# Nanobody swaps against an alpha-glucosidase C-terminal domain

A phenylalanine near the target's N-terminus lay among side chains from the binder's CDR1, CDR2 and framework. The target was an alpha-glucosidase C-terminal domain-containing protein from Eubacteriales, and the binder was a 120-residue nanobody. Structures and outcomes alike were computed, not measured.

Target sequence: MFLNKKLIELRKNEDVIAYGDYIQLLEDHPKVYAYERNYNGEKLLVINNFYGEECLVDLSKEIEGLENYNKSILISNYKDSTLDLLNLKLRPYESIVYKLEK

Starting nanobody: QVQLQESGGGLVQAGGSLRLSCAASGRTPSIISMAWFRQTPGKEREFVAAIFFIEMGPLYADSVKGRLTISRGNAKNTVSLQMNVLKPDDTAVYYCAARLQWSSIGLSYWGQGTQVTVSS

This is the structural model for those sequences.
């Protein structure tokens, strides 16, 4: 079992994880892969740089009304990932799970 | 520390199937996702598939969608890559990788690799 206490708590407390629809994003990006889950106006955003070079991403074309969401980080493989989704600079192999709420 | 061990590689005819497995040991509760990459000689490792443990959602490279499936494996601390309708272009060394939560340098751990060879 790969789940730890933090992941178990997140799965129990986040309806978007339990019930959200899955949509792949950034389908044209050569190195950055992402998906979202949507439920009741909440959004889970999982975004990944799968390569050893820094990548810059602008998610405003993928997510309508992005600036109107309150953003938080549920989990990341870096301690200090940014909340700036318009100028998102993903470090090598950076993987972030955001929660977006209105 | 996390150790990763791949298995299930081998020689297969085009159109055939293989199931790769990756077993994780050590400090496995820190792992937030696991992925498969592949590499041919002289090229950089390329992404194949990933699975995210917060909700087990998958991601796939375009070149493998519909043919490869990443999932939780049958054994403890294992993920699998089911590979169907294999093509000669799928020939590569396949590596398992793991990402750990809350690292100052974004550590990723890699397995030793398992060879997949698809003959026409």
């Amino acid at each position: 079992m790969f789940l730890n206490k933090k992941l178990i708590e997140l799965r129990k407390n986040e309806d978007v994880i339990a019930y959200g629809d899955y949509i792949q994003l950034l389908e044209d990006h050569p190195k950055v892969y992402a998906y979202e889950r949507n439920y009741n106006g909440e959004k889970l955003l999982v975004i990944n740089n799968f390569y050893g070079e820094e990548c810059l991403v602008d998610l405003s074309k993928e997510i309508e009304g992005l600036e109107n969401y309150n953003k938080s980080i549920l989990i990341s493989n870096y301690k200090d990932s940014t909340l700036d989704l318009l100028n998102l600079k993903l470090r090598p192999y950076e993987s972030i799970v955001y929660k977006l709420e209105k | 520390q996390v150790q990763l061990q791949e298995s299930g590689g081998g020689l297969v005819q085009a159109g055939g199937s293989l199931r790769l497995s990756c077993a994780a040991s050590g400090r496995t509760p820190s792992i937030i996702s696991m992925a498969w990459f592949r590499q041919t000689p002289g090229k950089e490792r390329e992404f194949v598939a990933a699975i995210f443990f917060i909700e087990m959602g998958p991601l796939y490279a375009d070149s493998v969608k519909g043919r490869l499936t990443i999932s939780r494996g049958n054994a403890k601390n294992t993920v699998s890559l089911q590979m169907n309708v294999l093509k000669p272009d799928d020939t590569a060394v396949y590596y398992c990788a793991a990402r750990l939560q809350w690292s100052s340098i974004g550590l990723s751990y890699w397995g030793q690799g398992t060879q997949v060879t698809v003959s026409s």

Numbering runs sequentially along each chain, not by an antibody scheme. Each candidate was compared with the parent, the best design up to that point.

## S103T

With S103T, the binder was predicted to outperform the parent. In CDR3, serine had made a backbone hydrogen bond with target N77. Threonine kept it, bonded further to the N77 backbone and paired with the backbone of target K79. Its branched side chain may have steadied an extended conformation along this target loop. The swap was carried forward.

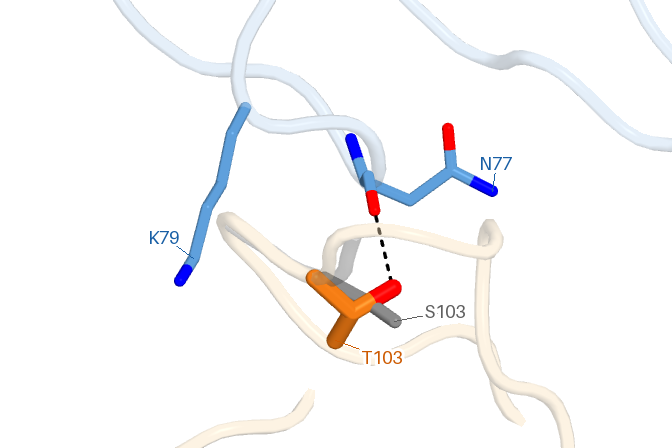
S103T beside target N77 and K79, with the old side chain gray, the new one orange and target residues blue. In every panel, a dashed line is a polar contact in that particular model; the description keeps to bonds found in a majority of the models.

## P58Y

In the P58Y candidate, the modelled hold on the target was unchanged. Proline and tyrosine both made a backbone hydrogen bond from CDR2 to target Y22, and the aromatic ring found no steady contact of its own. The parent stayed.

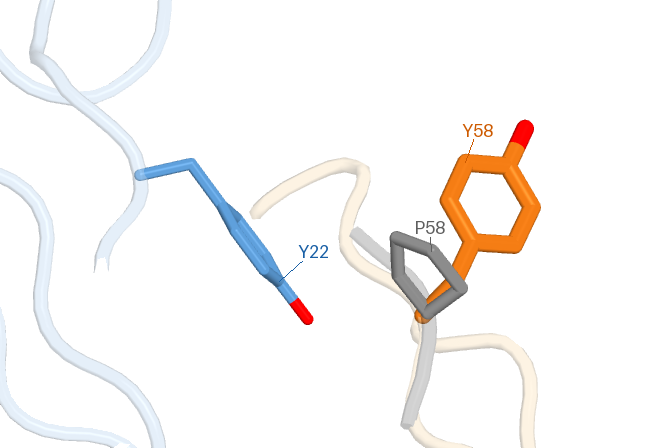
P58Y beside target Y22.

## E55D

According to the model, E55D likely enhanced binding by a large margin. The CDR2 glutamate had touched target I17 and Y35, hydrogen-bonded to Y35 and formed a salt bridge with target R37. Aspartate preserved both polar interactions, left I17 and settled against R37. The shorter side chain plausibly held the same charge in place with less flexibility to give up. This candidate became the parent.

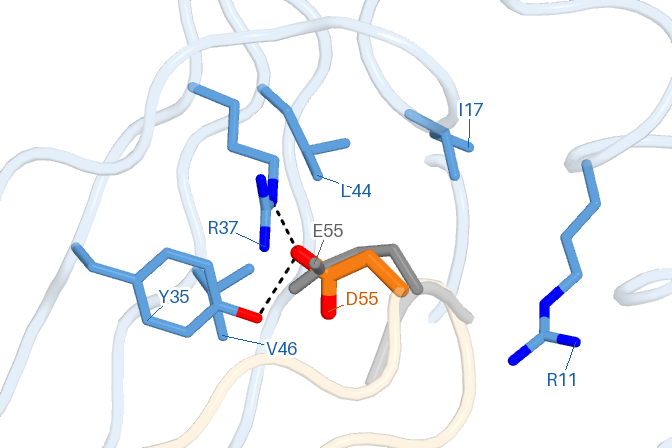
E55D among target R11, I17, Y35, R37, L44 and V46.

## L59F

L59F amounted to a large downgrade in predicted binding. The CDR2 leucine had rested against target Q24, Y33, A34, Y35 and F50. Phenylalanine lost Q24 and reached V46 and N48, while binder F52 came off target Y35. The larger ring may have disturbed an already close fit, and it was dropped.

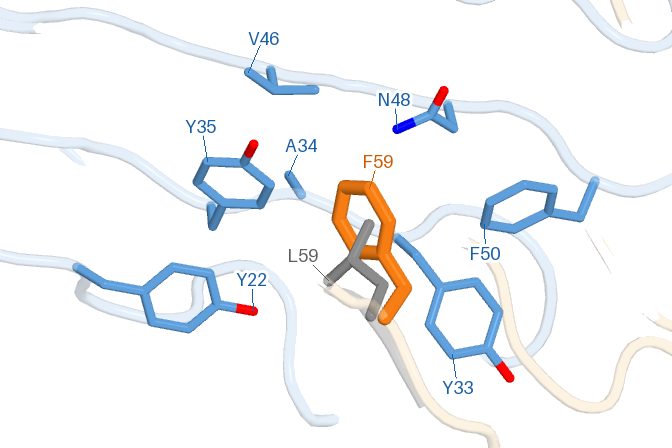
L59F among target Y22, Y33, A34, Y35, V46, N48 and F50.

## S104D

With S104D, predicted affinity was maintained. The CDR3 serine had only grazed target Y78 and K79, whereas aspartate leaned on K79 and formed a salt bridge with it. Pairing with a flexible loop lysine may barely have repaid the cost of shedding water. The swap was not kept.

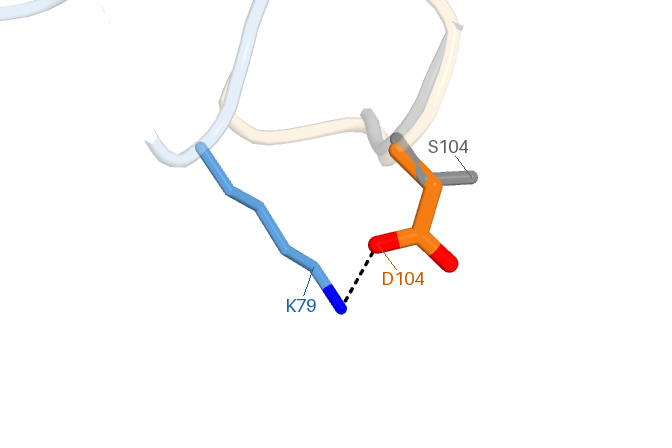
S104D beside target K79.

## M34L

The M34L candidate seemed to have the same computed affinity as the parent. Both side chains lay against target F2 from CDR1, suggesting that either flexible methionine or branched leucine could cover the ring. Methionine stayed.

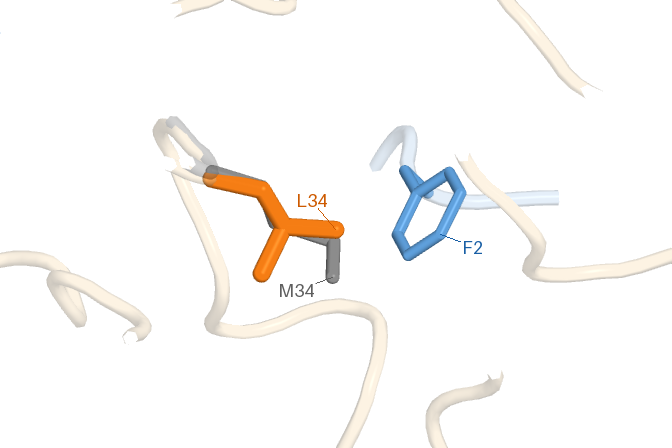
M34L beside target F2.

## P58L and G106S

With P58L and G106S together, the binder was predicted to perform like the parent. Leucine kept the backbone bond to target Y22 but lost proline's close fit against that residue. In CDR3, glycine had skimmed target N77 and Y78, and serine only skimmed Y78. Neither swap was tested alone, and neither was retained.

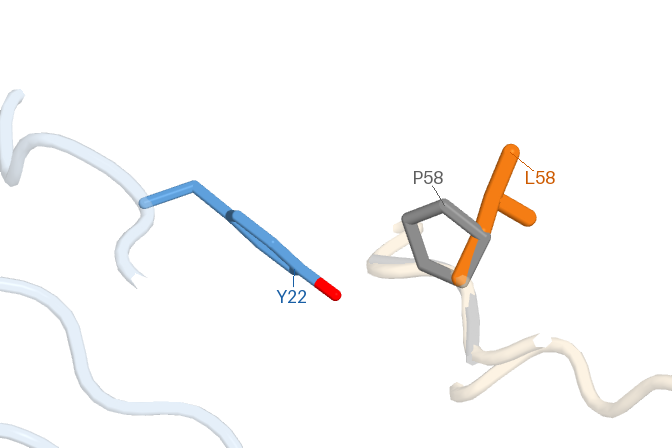
P58L beside target Y22.

## R99I

The R99I candidate's modelled grip was unchanged. The CDR3 arginine had hydrogen-bonded to target N48 and the Y93 backbone, and lain along F50, N77 and S95. Isoleucine touched only N77 and S95. Meanwhile, binder S104 engaged target N77, Y78 and K79, which may have offset the losses. The parent kept its arginine.

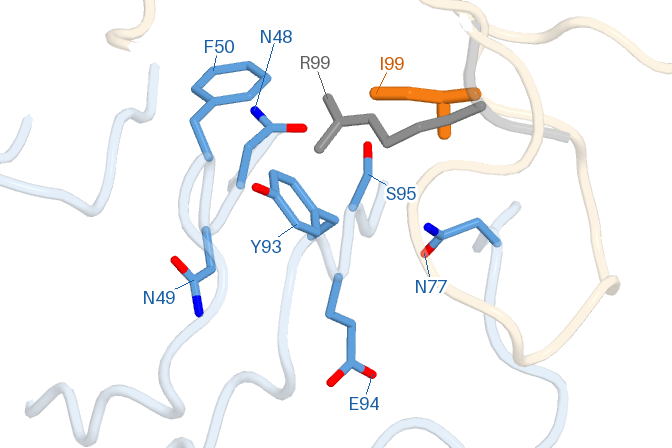
R99I among target N48, N49, F50, N77, Y93, E94 and S95.

## P29D and S33N

By the model's account, P29D and S33N together likely enhanced binding. In the parent's CDR1, proline had only brushed target F2 and N4, and serine had no steady partner. D29 made a backbone hydrogen bond to target N4, as did binder I31, while N33 hydrogen-bonded to target S95. Removing proline may have freed the backbone, and asparagine offered longer polar reach, but the credit could not be divided. Both swaps were carried forward.

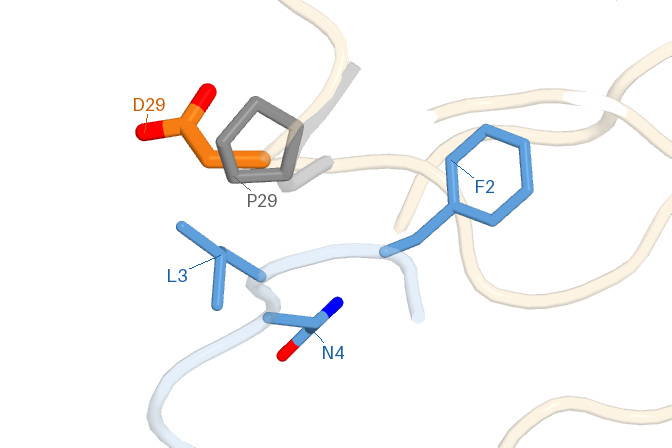
P29D beside target F2, L3 and N4.

## L107V

L107V counted as a neutral swap for predicted binding. The CDR3 leucine had hardly reached target N77. Valine instead met target Y93, and binder G106 gained a backbone bond to target N77. These contacts brought no evident benefit, so the parent stood.

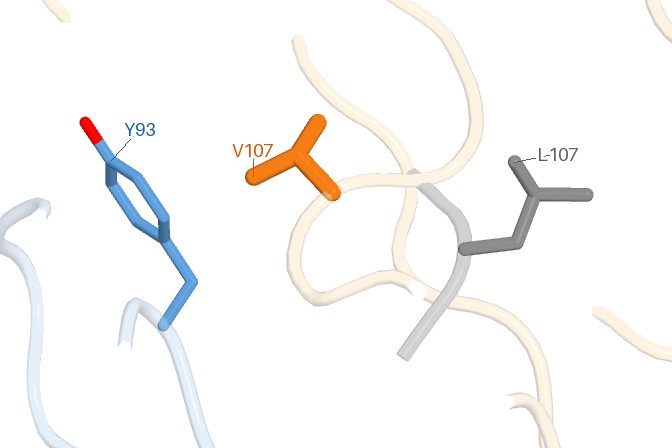
L107V beside target Y93, with the old binder laid onto the new pose.

## F53L

After F53L, computed affinity held steady. Like the CDR2 phenylalanine, leucine sat against target F2 and kept a backbone bond to target R11. A sizeable aliphatic side chain apparently served as well as a ring. Phenylalanine remained.

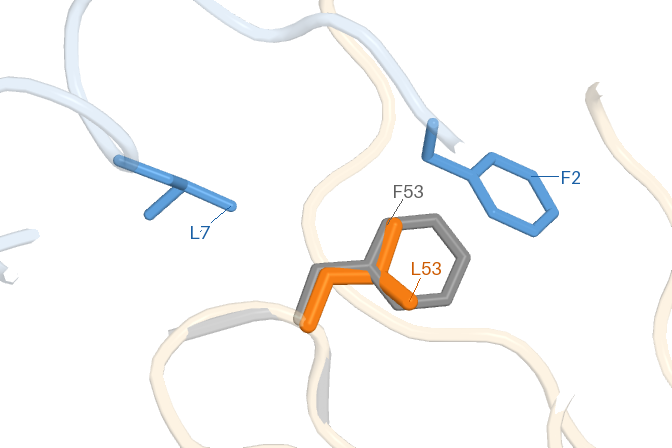
F53L beside target F2 and L7.

## F53G

The F53G candidate's predicted affinity appeared lower than the parent's. Glycine preserved the backbone bond to target R11 but lost the contact with target F2, as did the binder's framework N77. Binder Q101 also lost its hydrogen bond to target N4. Since leucine had been tolerated, missing hydrophobic bulk was a likely cause, perhaps along with a looser backbone. The swap was discarded.

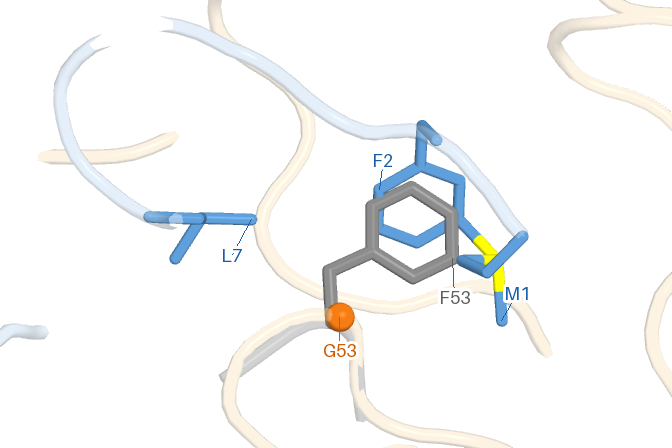
F53G beside target M1, F2 and L7.

## I105L

With I105L, the binder was expected to perform on a par with the parent. Both residues made a backbone hydrogen bond from CDR3 to target Y78, an interaction that probably cared little about where the side chain branched. The parent stayed.

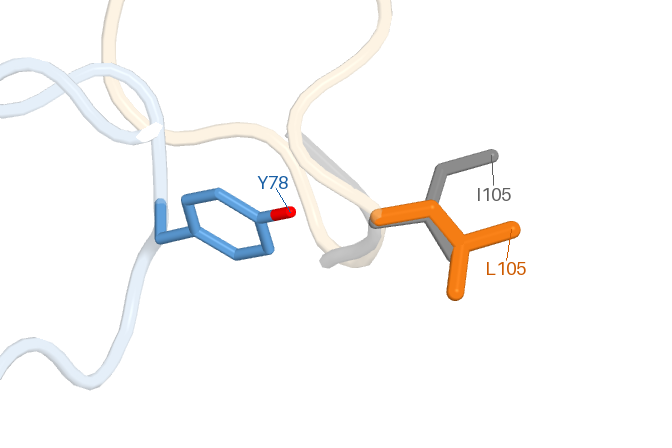
I105L beside target Y78.

## S104N

In the S104N candidate, the predicted hold was no different. Where serine had made only glancing contact, asparagine nestled against target Y78 and K79 and bonded to the backbones of target N77 and K79. However, binder T103 and I105 lost their backbone bonds to K79 and Y78, respectively. The loop seemed to have traded one set of bonds for another, and serine was retained.

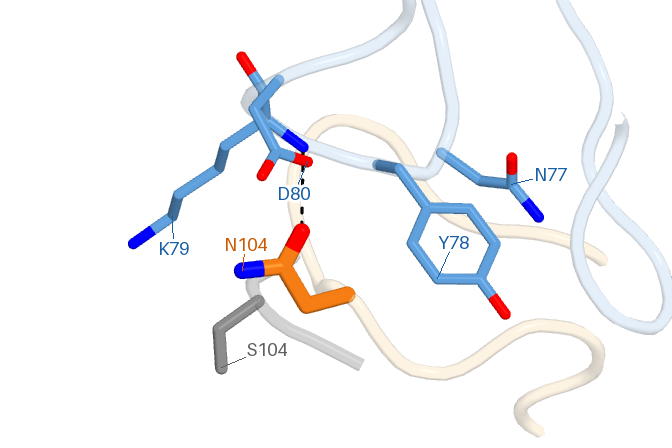
S104N among target N77, Y78, K79 and D80.

## W102F

The model suggested that W102F likely had no effect on binding. The CDR3 tryptophan had spread over target I73, L74, I75, S76 and K79. Phenylalanine gave up I73 and L74 but kept the rest, including the backbone pairing with S76, so the extra reach appeared dispensable. The swap was not adopted.

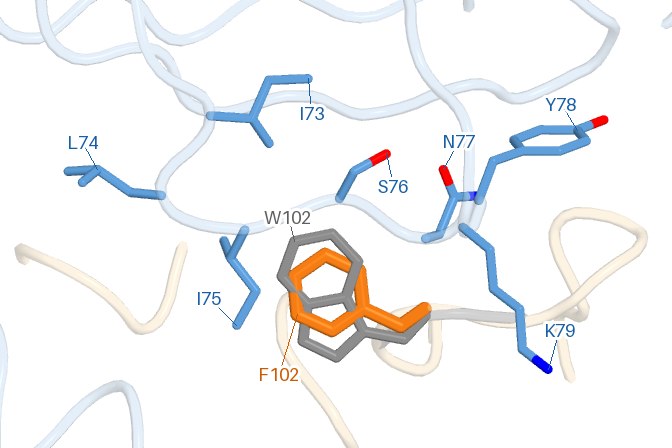
W102F along target I73, L74, I75, S76, N77, Y78 and K79.

## L59F on the updated parent

Tried with D29 and N33 present, L59F was a downgrade in predicted binding. Leucine had contacted target Q24, Y33, A34 and Y35, while phenylalanine reached only Q24 and Y33. The contacts shifted differently from the earlier attempt, but both results suggested that the ring fitted these strands poorly. Leucine stayed.

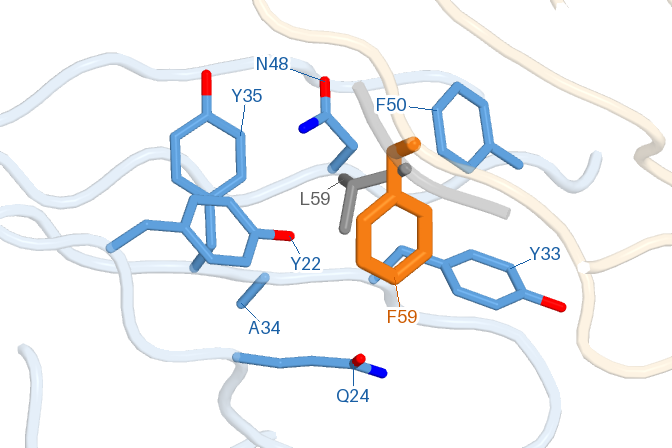
L59F among target Y22, Q24, Y33, A34, Y35, N48 and F50.

## The best design

The best design carried P29D, S33N, E55D and S103T. Its predicted binding was far better than that of the starting nanobody, and its interface was modelled with confidence.

Final sequence: QVQLQESGGGLVQAGGSLRLSCAASGRTDSIINMAWFRQTPGKEREFVAAIFFIDMGPLYADSVKGRLTISRGNAKNTVSLQMNVLKPDDTAVYYCAARLQWTSIGLSYWGQGTQVTVSS

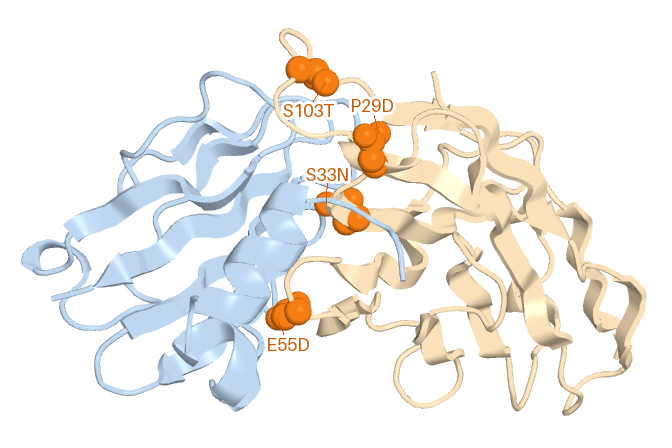
The whole final complex, with the target pale blue, the binder pale orange and side chains that differ from the start as orange spheres.

## What this target wants

The predictions favored hydrophobic cover for target F2, with methionine or leucine at binder position 34 and phenylalanine or leucine at 53. On the target's strands, they favored a short acid at binder 55, facing Y35 and R37, and leucine at 59. Binder F37, F47, F52 and I54 supplied further hydrophobic contact, though they were never varied.

Along target S76 to K79, the predictions favored CDR3 backbone pairing, with threonine at binder 103 and either aromatic residue tried at 102. In CDR1, they favored D29 and N33 as a pair, bonding to target N4 and S95.

Binder positions 58, 99 and 104 to 107 tolerated the swaps tried without a predicted gain, even when a salt bridge was added. The changes to avoid, by these predictions, were stripping the side chain from binder 53 and placing phenylalanine at 59.